# Mutations in a minibinder against barrier-to-autointegration factor

The target was barrier-to-autointegration factor: MSSTSQKHRDFVAEPMGEKPVGSLAGIGDVLGRKLEEKGFDKAYVVLGQFLVLRKDEELFREWLKETCGANAKQSRDCSGCLREWCDAFL

Starting binder: MSEKGKRVIARVEAEIEELKNDPDYTKGVIKATRVIFEELNKAREAGLSRAELKRVTRKLVKLLIEAFAQ

Backbone model:
């Protein structure tokens, strides 16, 4: 089991609301700006992409790498964060 | 489901029907997701309960997946 960051715990503790994309675990300023450039400015927009991929974490991680250059750790952190959020709130 | 919940679903369904035909798939997904979250926020402000918001959200997510899932 990968370690869970404070950023991950903060994100999954509440509804995401209007939080910026950079609130997602694994997404810092560099990746966040790249995502924003492509229209993924809010965490919920990235959630939408995860949902249309039917919450398939491997497909989502490949999409994230292609879209903003995330590495393996960053993509696992983000997909796990979204999956756990979905489990809690959907 | 309440009448308010049904109206939210109908409005989002109409928007998604148009957006699923957007030749730019990614823009369609982005716009559809924004419509969903904007309507959910309006429903919450209009007084839908947490339980009903959860039911409406599940239906809207299903619509999104049906329209866009690869």
């Amino acid at each position: 089991m990968s370690s869970t960051s404070q950023k991950h715990r903060d994100f999954v503790a509440e509804p995401m609301g209007e939080k910026p994309v950079g609130s997602l675990a694994g997404i810092g300023d560099v990746l966040g700006r790249k995502l924003e450039e492509k229209g993924f400015d809010k965490a919920y927009v990235v959630l939408g992409q995860f949902l249309v991929l039917r919450k398939d974490e491997e497909l989502f991680r490949e999409w994230l790498k292609e879209t903003c250059g995330a590495n393996a750790k960053q993509s696992r952190d983000c997909s796990g964060c979204l999956r756990e959020w979905c489990d809690a709130f959907l | 489901m309440s009448e308010k919940g049904k109206r939210v679903i109908a409005r989002v369904e109409a928007e998604i029907e148009e957006l699923k035909n957007d030749p730019d798939y990614t823009k369609g997904v982005i716009k559809a997701t924004r419509v969903i979250f904007e309507e959910l926020n309006k429903a919450r402000e209009a007084g839908l309960s947490r339980a009903e918001l959860k039911r409406v959200t599940r239906k809207l997510v299903k619509l999104l997946i049906e329209a866009f899932a690869q």

All structures and effects on binding were computed, and none was tested by experiment.

## Lys54Arg/Ala69Gly

With Lys54Arg/Ala69Gly, predicted binding came out stronger than for the starting design. In binder helix 3, Lys54 had rested against target Leu90, whereas arginine hydrogen-bonded to its backbone. Gly69 gave up alanine's packing on target Arg54, but neighboring Gln70 gained backbone hydrogen bonds with target Val52 and Arg54 and contact with Leu53, perhaps through glycine's flexibility. Neither mutation was isolated, and both were carried forward in the new incumbent.

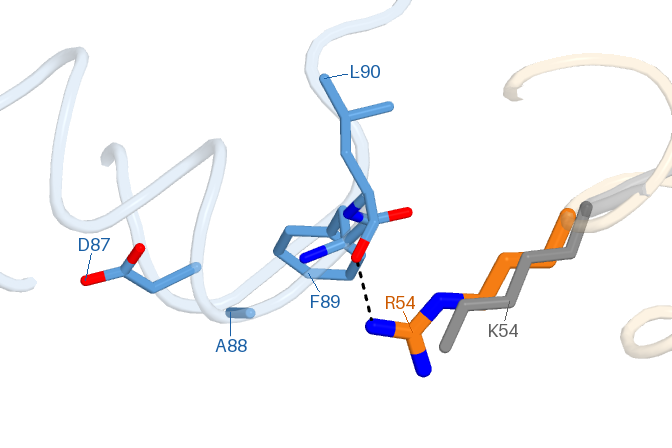
Lys54Arg near target Asp87 to Leu90, with the old side chain gray, the new orange and target residues blue. Dashes in these pictures mark polar contacts in a single prediction; the discussion ignores those that don't recur across predictions.

## Ile30Glu/Ile65Leu

Ile30Glu/Ile65Leu was expected to lower affinity sharply. In helix 2, Glu30 kept isoleucine's contacts with target Phe40 and Val45 but lost Gly39, and a carboxylate probably suited that nonpolar patch poorly. In helix 3, Leu65 met target Val52 instead of Leu51 and Arg54, so either mutation could have contributed.

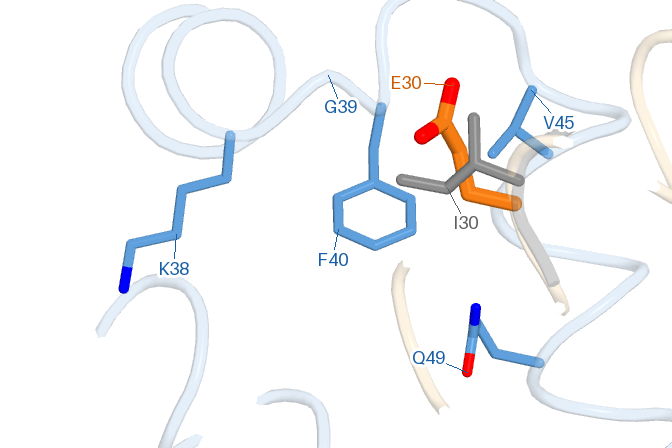
Ile30Glu beside target Gly39, Phe40 and Val45.

## Arg54Val

Once Arg54Val was made in the binder, binding was likely to be poorer than the incumbent's. The hydrogen bond to the backbone of target Leu90 vanished, and valine, short and lacking a side-chain donor, found no lasting contact.

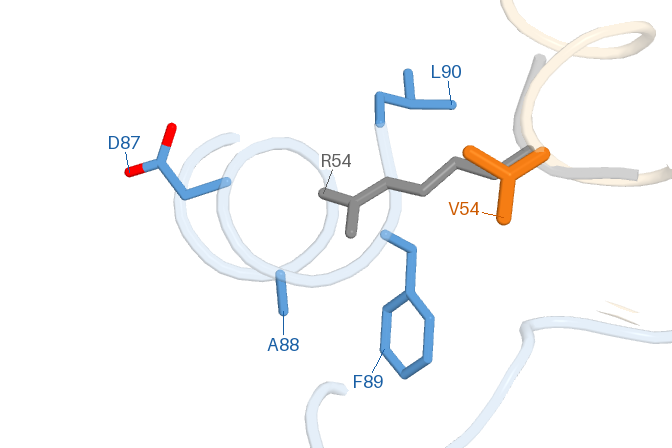
Binder Arg54Val opposite target Asp87 to Leu90.

## Phe68Leu/Gly69Phe

For Phe68Leu/Gly69Phe, the computed verdict was much worsened binding. Both new residues, near the binder's C-terminus, lay against target Val52, which Phe68 had covered and Gly69 only grazed. However, binder Leu64 and Ile65 left target Leu51, and binder Arg54 lost its bond to Leu90, suggesting a disturbance along helix 3.

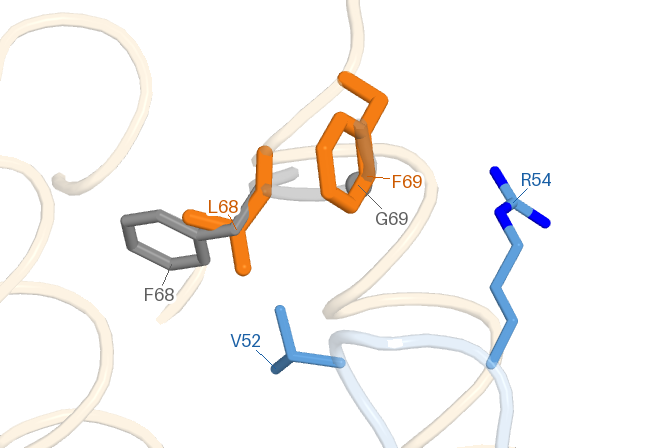
Phe68Leu/Gly69Phe near target Val52 and Arg54, with the old binder superposed on the new pose.

## Val61Arg/Ile65Glu

The model suggested that Val61Arg/Ile65Glu left affinity far lower than before. In helix 3, Arg61 retained valine's contact with target Leu51 but brought a like charge close to Lys55. Glu65 traded isoleucine's packing for a salt bridge and backbone hydrogen bond with target Arg54. These apparently could not offset the repulsion and the loss of hydrogen bonds from binder Asn41, Arg58 and Gln70.

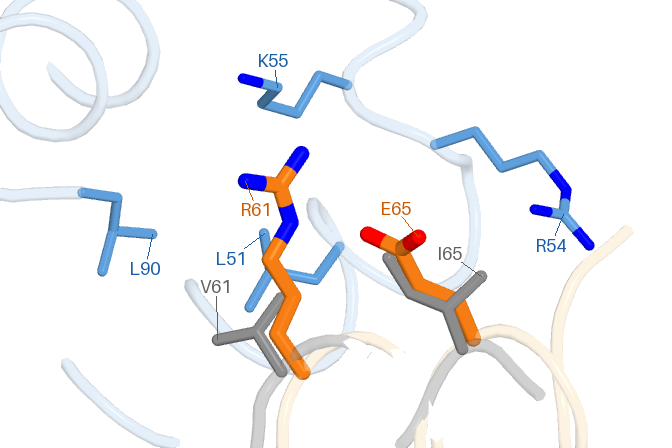
Val61Arg/Ile65Glu with target Leu51, Arg54, Lys55 and Leu90.

## Gln70Ile

After Gln70Ile, affinity was predicted to decrease greatly. The binder's last residue exchanged its backbone hydrogen bonds with target Val52 and Arg54 for packing against Leu51 and Arg54. The pose shifted, and despite new contacts elsewhere, binder Thr26 lost target Phe40 while Ile30 lost Gly39 and Val45. Glutamine may have helped hold the terminal backbone in register.

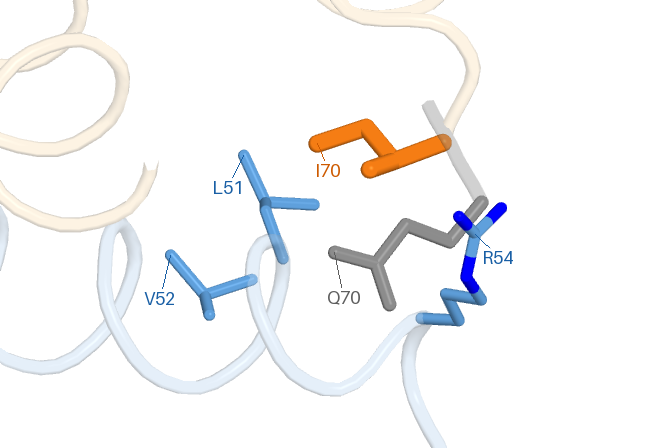
Gln70Ile near target Leu51, Val52 and Arg54, with the old binder superposed on the new pose.

## Thr57Pro

With Thr57Pro, modeled binding came out weaker than for the incumbent. Both residues merely brushed target Leu90, so the contacts offered no explanation. Proline, lacking an amide hydrogen, may have strained helix 3.

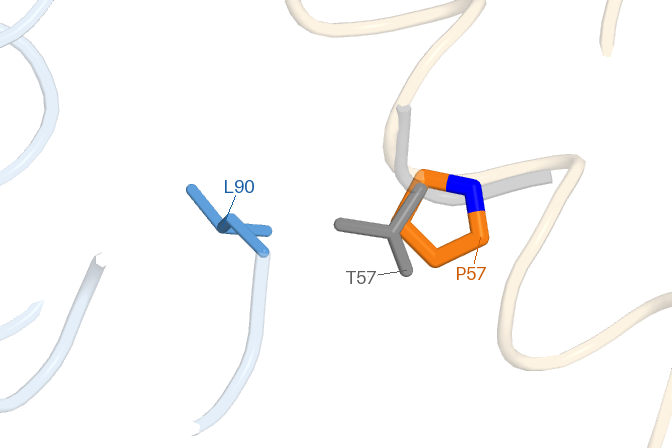
Thr57Pro beside target Leu90.

## Phe37Tyr/Phe68Arg

Phe37Tyr/Phe68Arg was expected to lower affinity. In helix 2, Tyr37 stayed on target Tyr44 and hydrogen-bonded to the Gly17 backbone, but lost Leu47. Arg68 scarcely reached target Val52, where phenylalanine had packed, and binder Asn41 and Arg58 lost hydrogen bonds. The new polar contact seemed insufficient compensation.

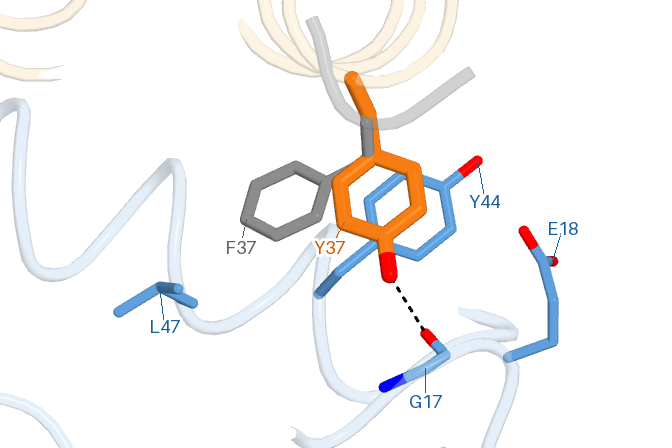
Phe37Tyr among target Gly17, Glu18, Tyr44 and Leu47.

## Arg54Val/Phe68Leu

Once Arg54Val/Phe68Leu was made, binding was likely to be much poorer. Val54 again forfeited the bond to target Leu90, and Leu68 only skimmed Val52. This mutant fell further than Arg54Val alone, suggesting that the larger aromatic side chain at binder position 68 mattered.

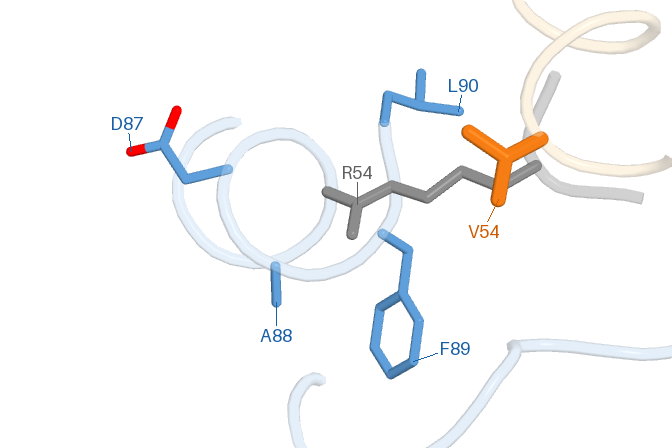
Binder Arg54Val in the double mutant, near target Asp87 to Leu90.

## Ile30Trp/Leu64Tyr

For Ile30Trp/Leu64Tyr, the predicted verdict was greatly worsened binding. Trp30 kept target Phe40 but exchanged Gly39 and Val45 for Lys38. In helix 3, Tyr64 preserved leucine's contacts with target Leu51 and Val52 and bonded to the Gly48 backbone. Yet binder Thr26, Ile65 and Phe68 all lost packing, as though the added bulk held them away.

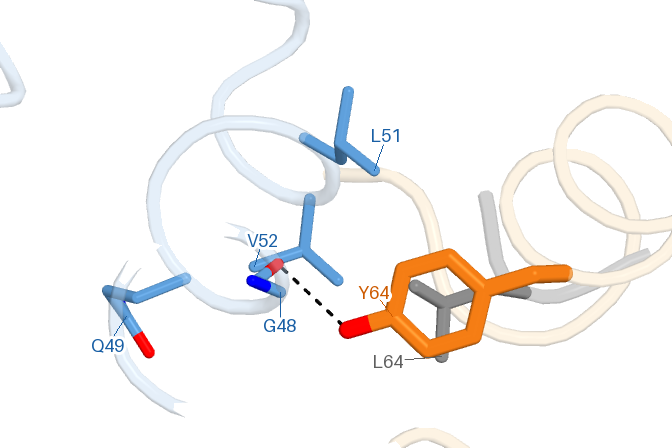
Leu64Tyr against target Gly48, Leu51 and Val52.

## Arg34Lys/Val61Glu

The model suggested that Arg34Lys/Val61Glu left affinity lower than before. In helix 2, Lys34 maintained the salt bridge with target Asp41 but lacked arginine's hydrogen bond to the Gly39 backbone. Glu61 stayed on target Leu51 and paired with Lys55. The cost may have come from the lost bond or from desolvating a charge beside leucine.

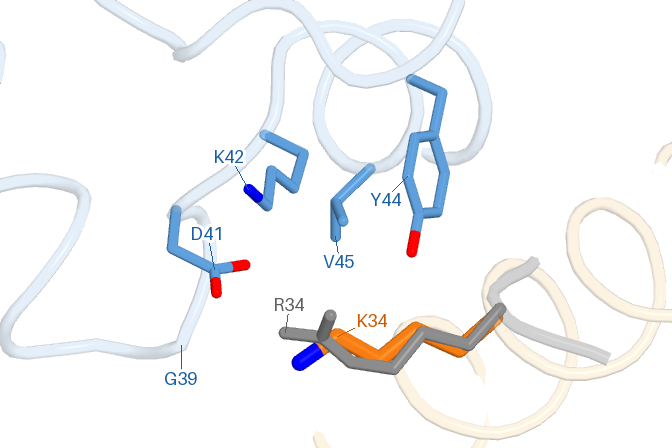
Arg34Lys near target Gly39, Asp41, Tyr44 and Val45.

## Asn41His

After Asn41His, affinity was predicted to stay about the same. In helix 2, asparagine's hydrogen bond to target Glu18 disappeared and histidine made no persistent contact, implying that this bond contributed little. The incumbent was retained.

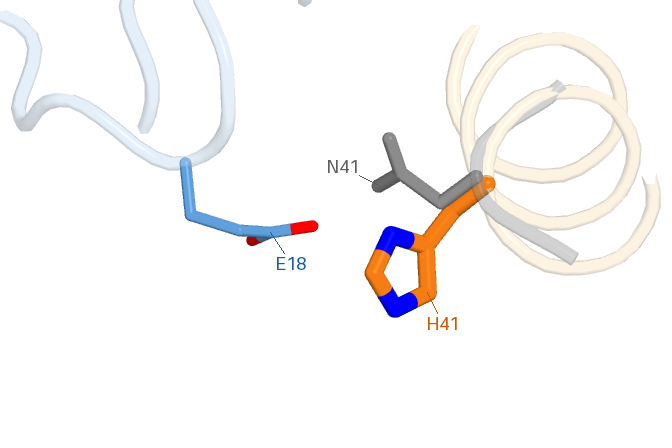
Asn41His opposite target Glu18.

## Thr33Gln

With Thr33Gln, computed binding came out about equal to the incumbent's. Both residues packed from helix 2 against target Tyr44 and Gly48. Glutamine added a hydrogen bond to the Tyr44 backbone, which perhaps only repaid its desolvation, and was not kept.

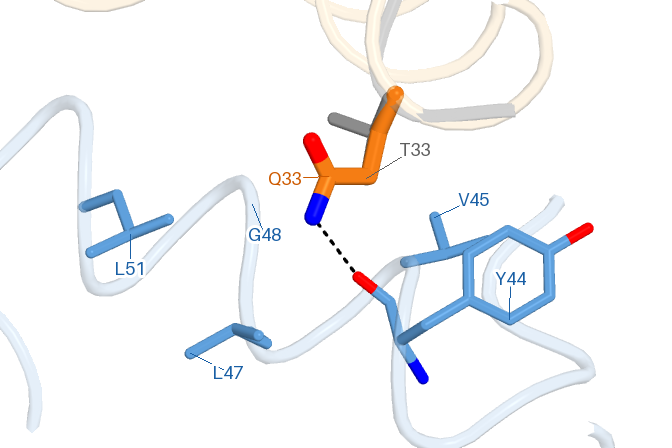
Thr33Gln beside target Tyr44 and Gly48.

## Thr57Ser

Thr57Ser was expected to raise affinity, and this mutant became the incumbent. Serine, like threonine, hardly met target Leu90, so local contacts did not explain the gain. Farther off, binder Asn41 gained packing and a hydrogen bond at target Gly17, and binder Arg44 reached Pro15. The smaller side chain may have let the helices settle differently.

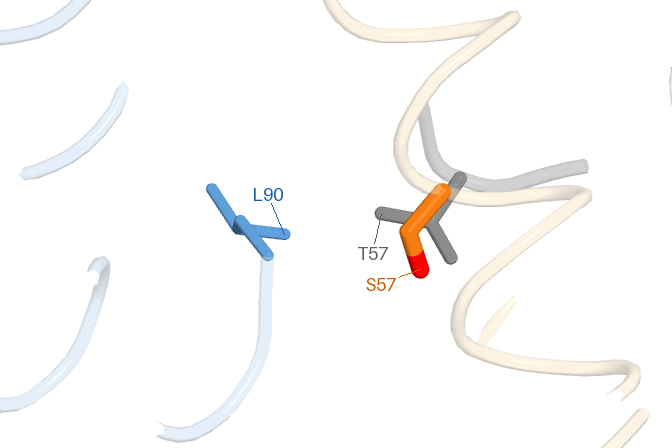
Thr57Ser beside target Leu90.

## Thr33Ser/Ile65Gln

Once Thr33Ser/Ile65Gln was made, binding was likely to be comparable to the new incumbent's. Ser33 loosened threonine's contacts with target Tyr44 and Gly48, while Gln65 replaced packing on target Arg54 with hydrogen bonds to Leu51 and Arg54. Losses and gains may have canceled, and neither mutation was kept.

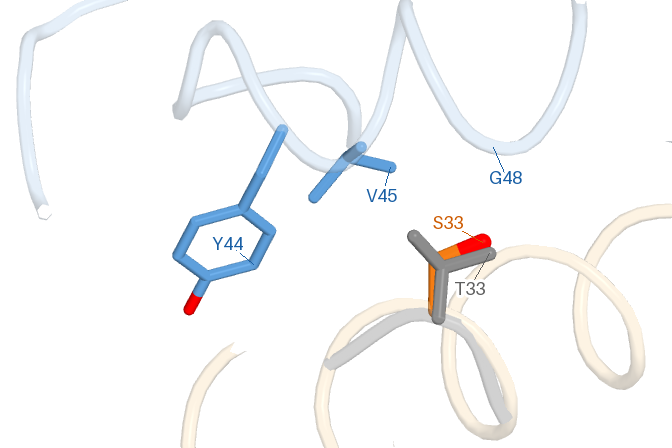
Thr33Ser near target Tyr44, Val45 and Gly48.

## Ser57Thr/Ile65Glu

For Ser57Thr/Ile65Glu, the modeled verdict was worsened binding. Restored Thr57 lay more closely against target Leu90, but the distant Gly17 and Pro15 contacts disappeared. Glu65 only grazed target Leu51 and Arg54, with no salt bridge this time. Its effect could not be separated from that of the reversion.

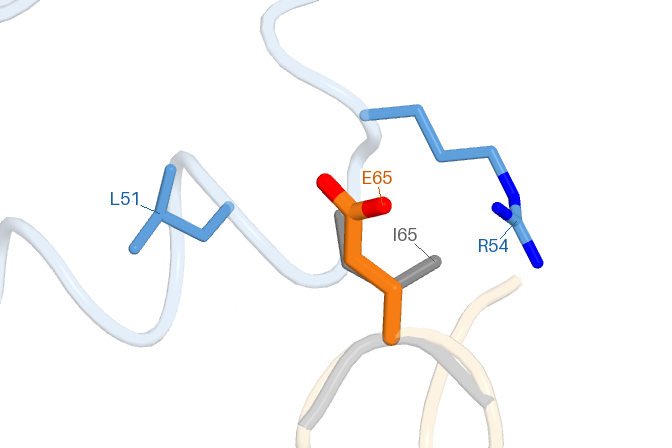
Ile65Glu near target Leu51 and Arg54.

## The final design: Lys54Arg/Thr57Ser/Ala69Gly

The best design carried Lys54Arg/Thr57Ser/Ala69Gly. It was predicted to bind far better than the starting binder, with a confidently modeled interface.

Final binder: MSEKGKRVIARVEAEIEELKNDPDYTKGVIKATRVIFEELNKAREAGLSRAELRRVSRKLVKLLIEAFGQ

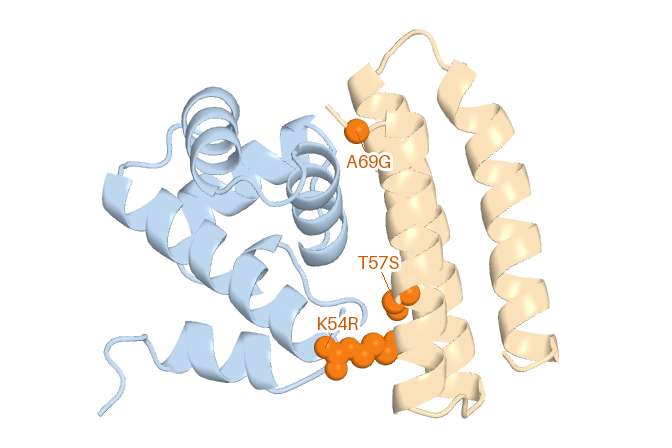
The final complex, with the target pale blue, the binder pale orange and side chains differing from the start as orange spheres.

## What the target asked of a binder

The predictions favored a nonpolar core: binder Ile30 on target Phe40 and Val45, Phe37 on Tyr44 and Leu47, and Val61, Leu64 and Phe68 over Leu51 and Val52. Around it, they favored binder Arg34 paired with target Asp41, a long hydrogen-bond donor at position 54 for the target's C-terminal backbone, a small serine at 57, and a Gly69–Gln70 tail bonded to target Val52 and Arg54. Binder positions 33 and 41 tolerated the polar replacements tried, as did 65 when glutamine accompanied Ser33.

The predictions disfavored valine at binder position 54, proline at 57 and isoleucine at 70. They also disfavored mutants bearing charge at 30, 61, 65 or 68, or large aromatics at 30, 64 or 69, although that evidence came only from paired mutations. An added hydrogen bond or salt bridge did not by itself ensure better predicted binding, especially where existing packing was lost.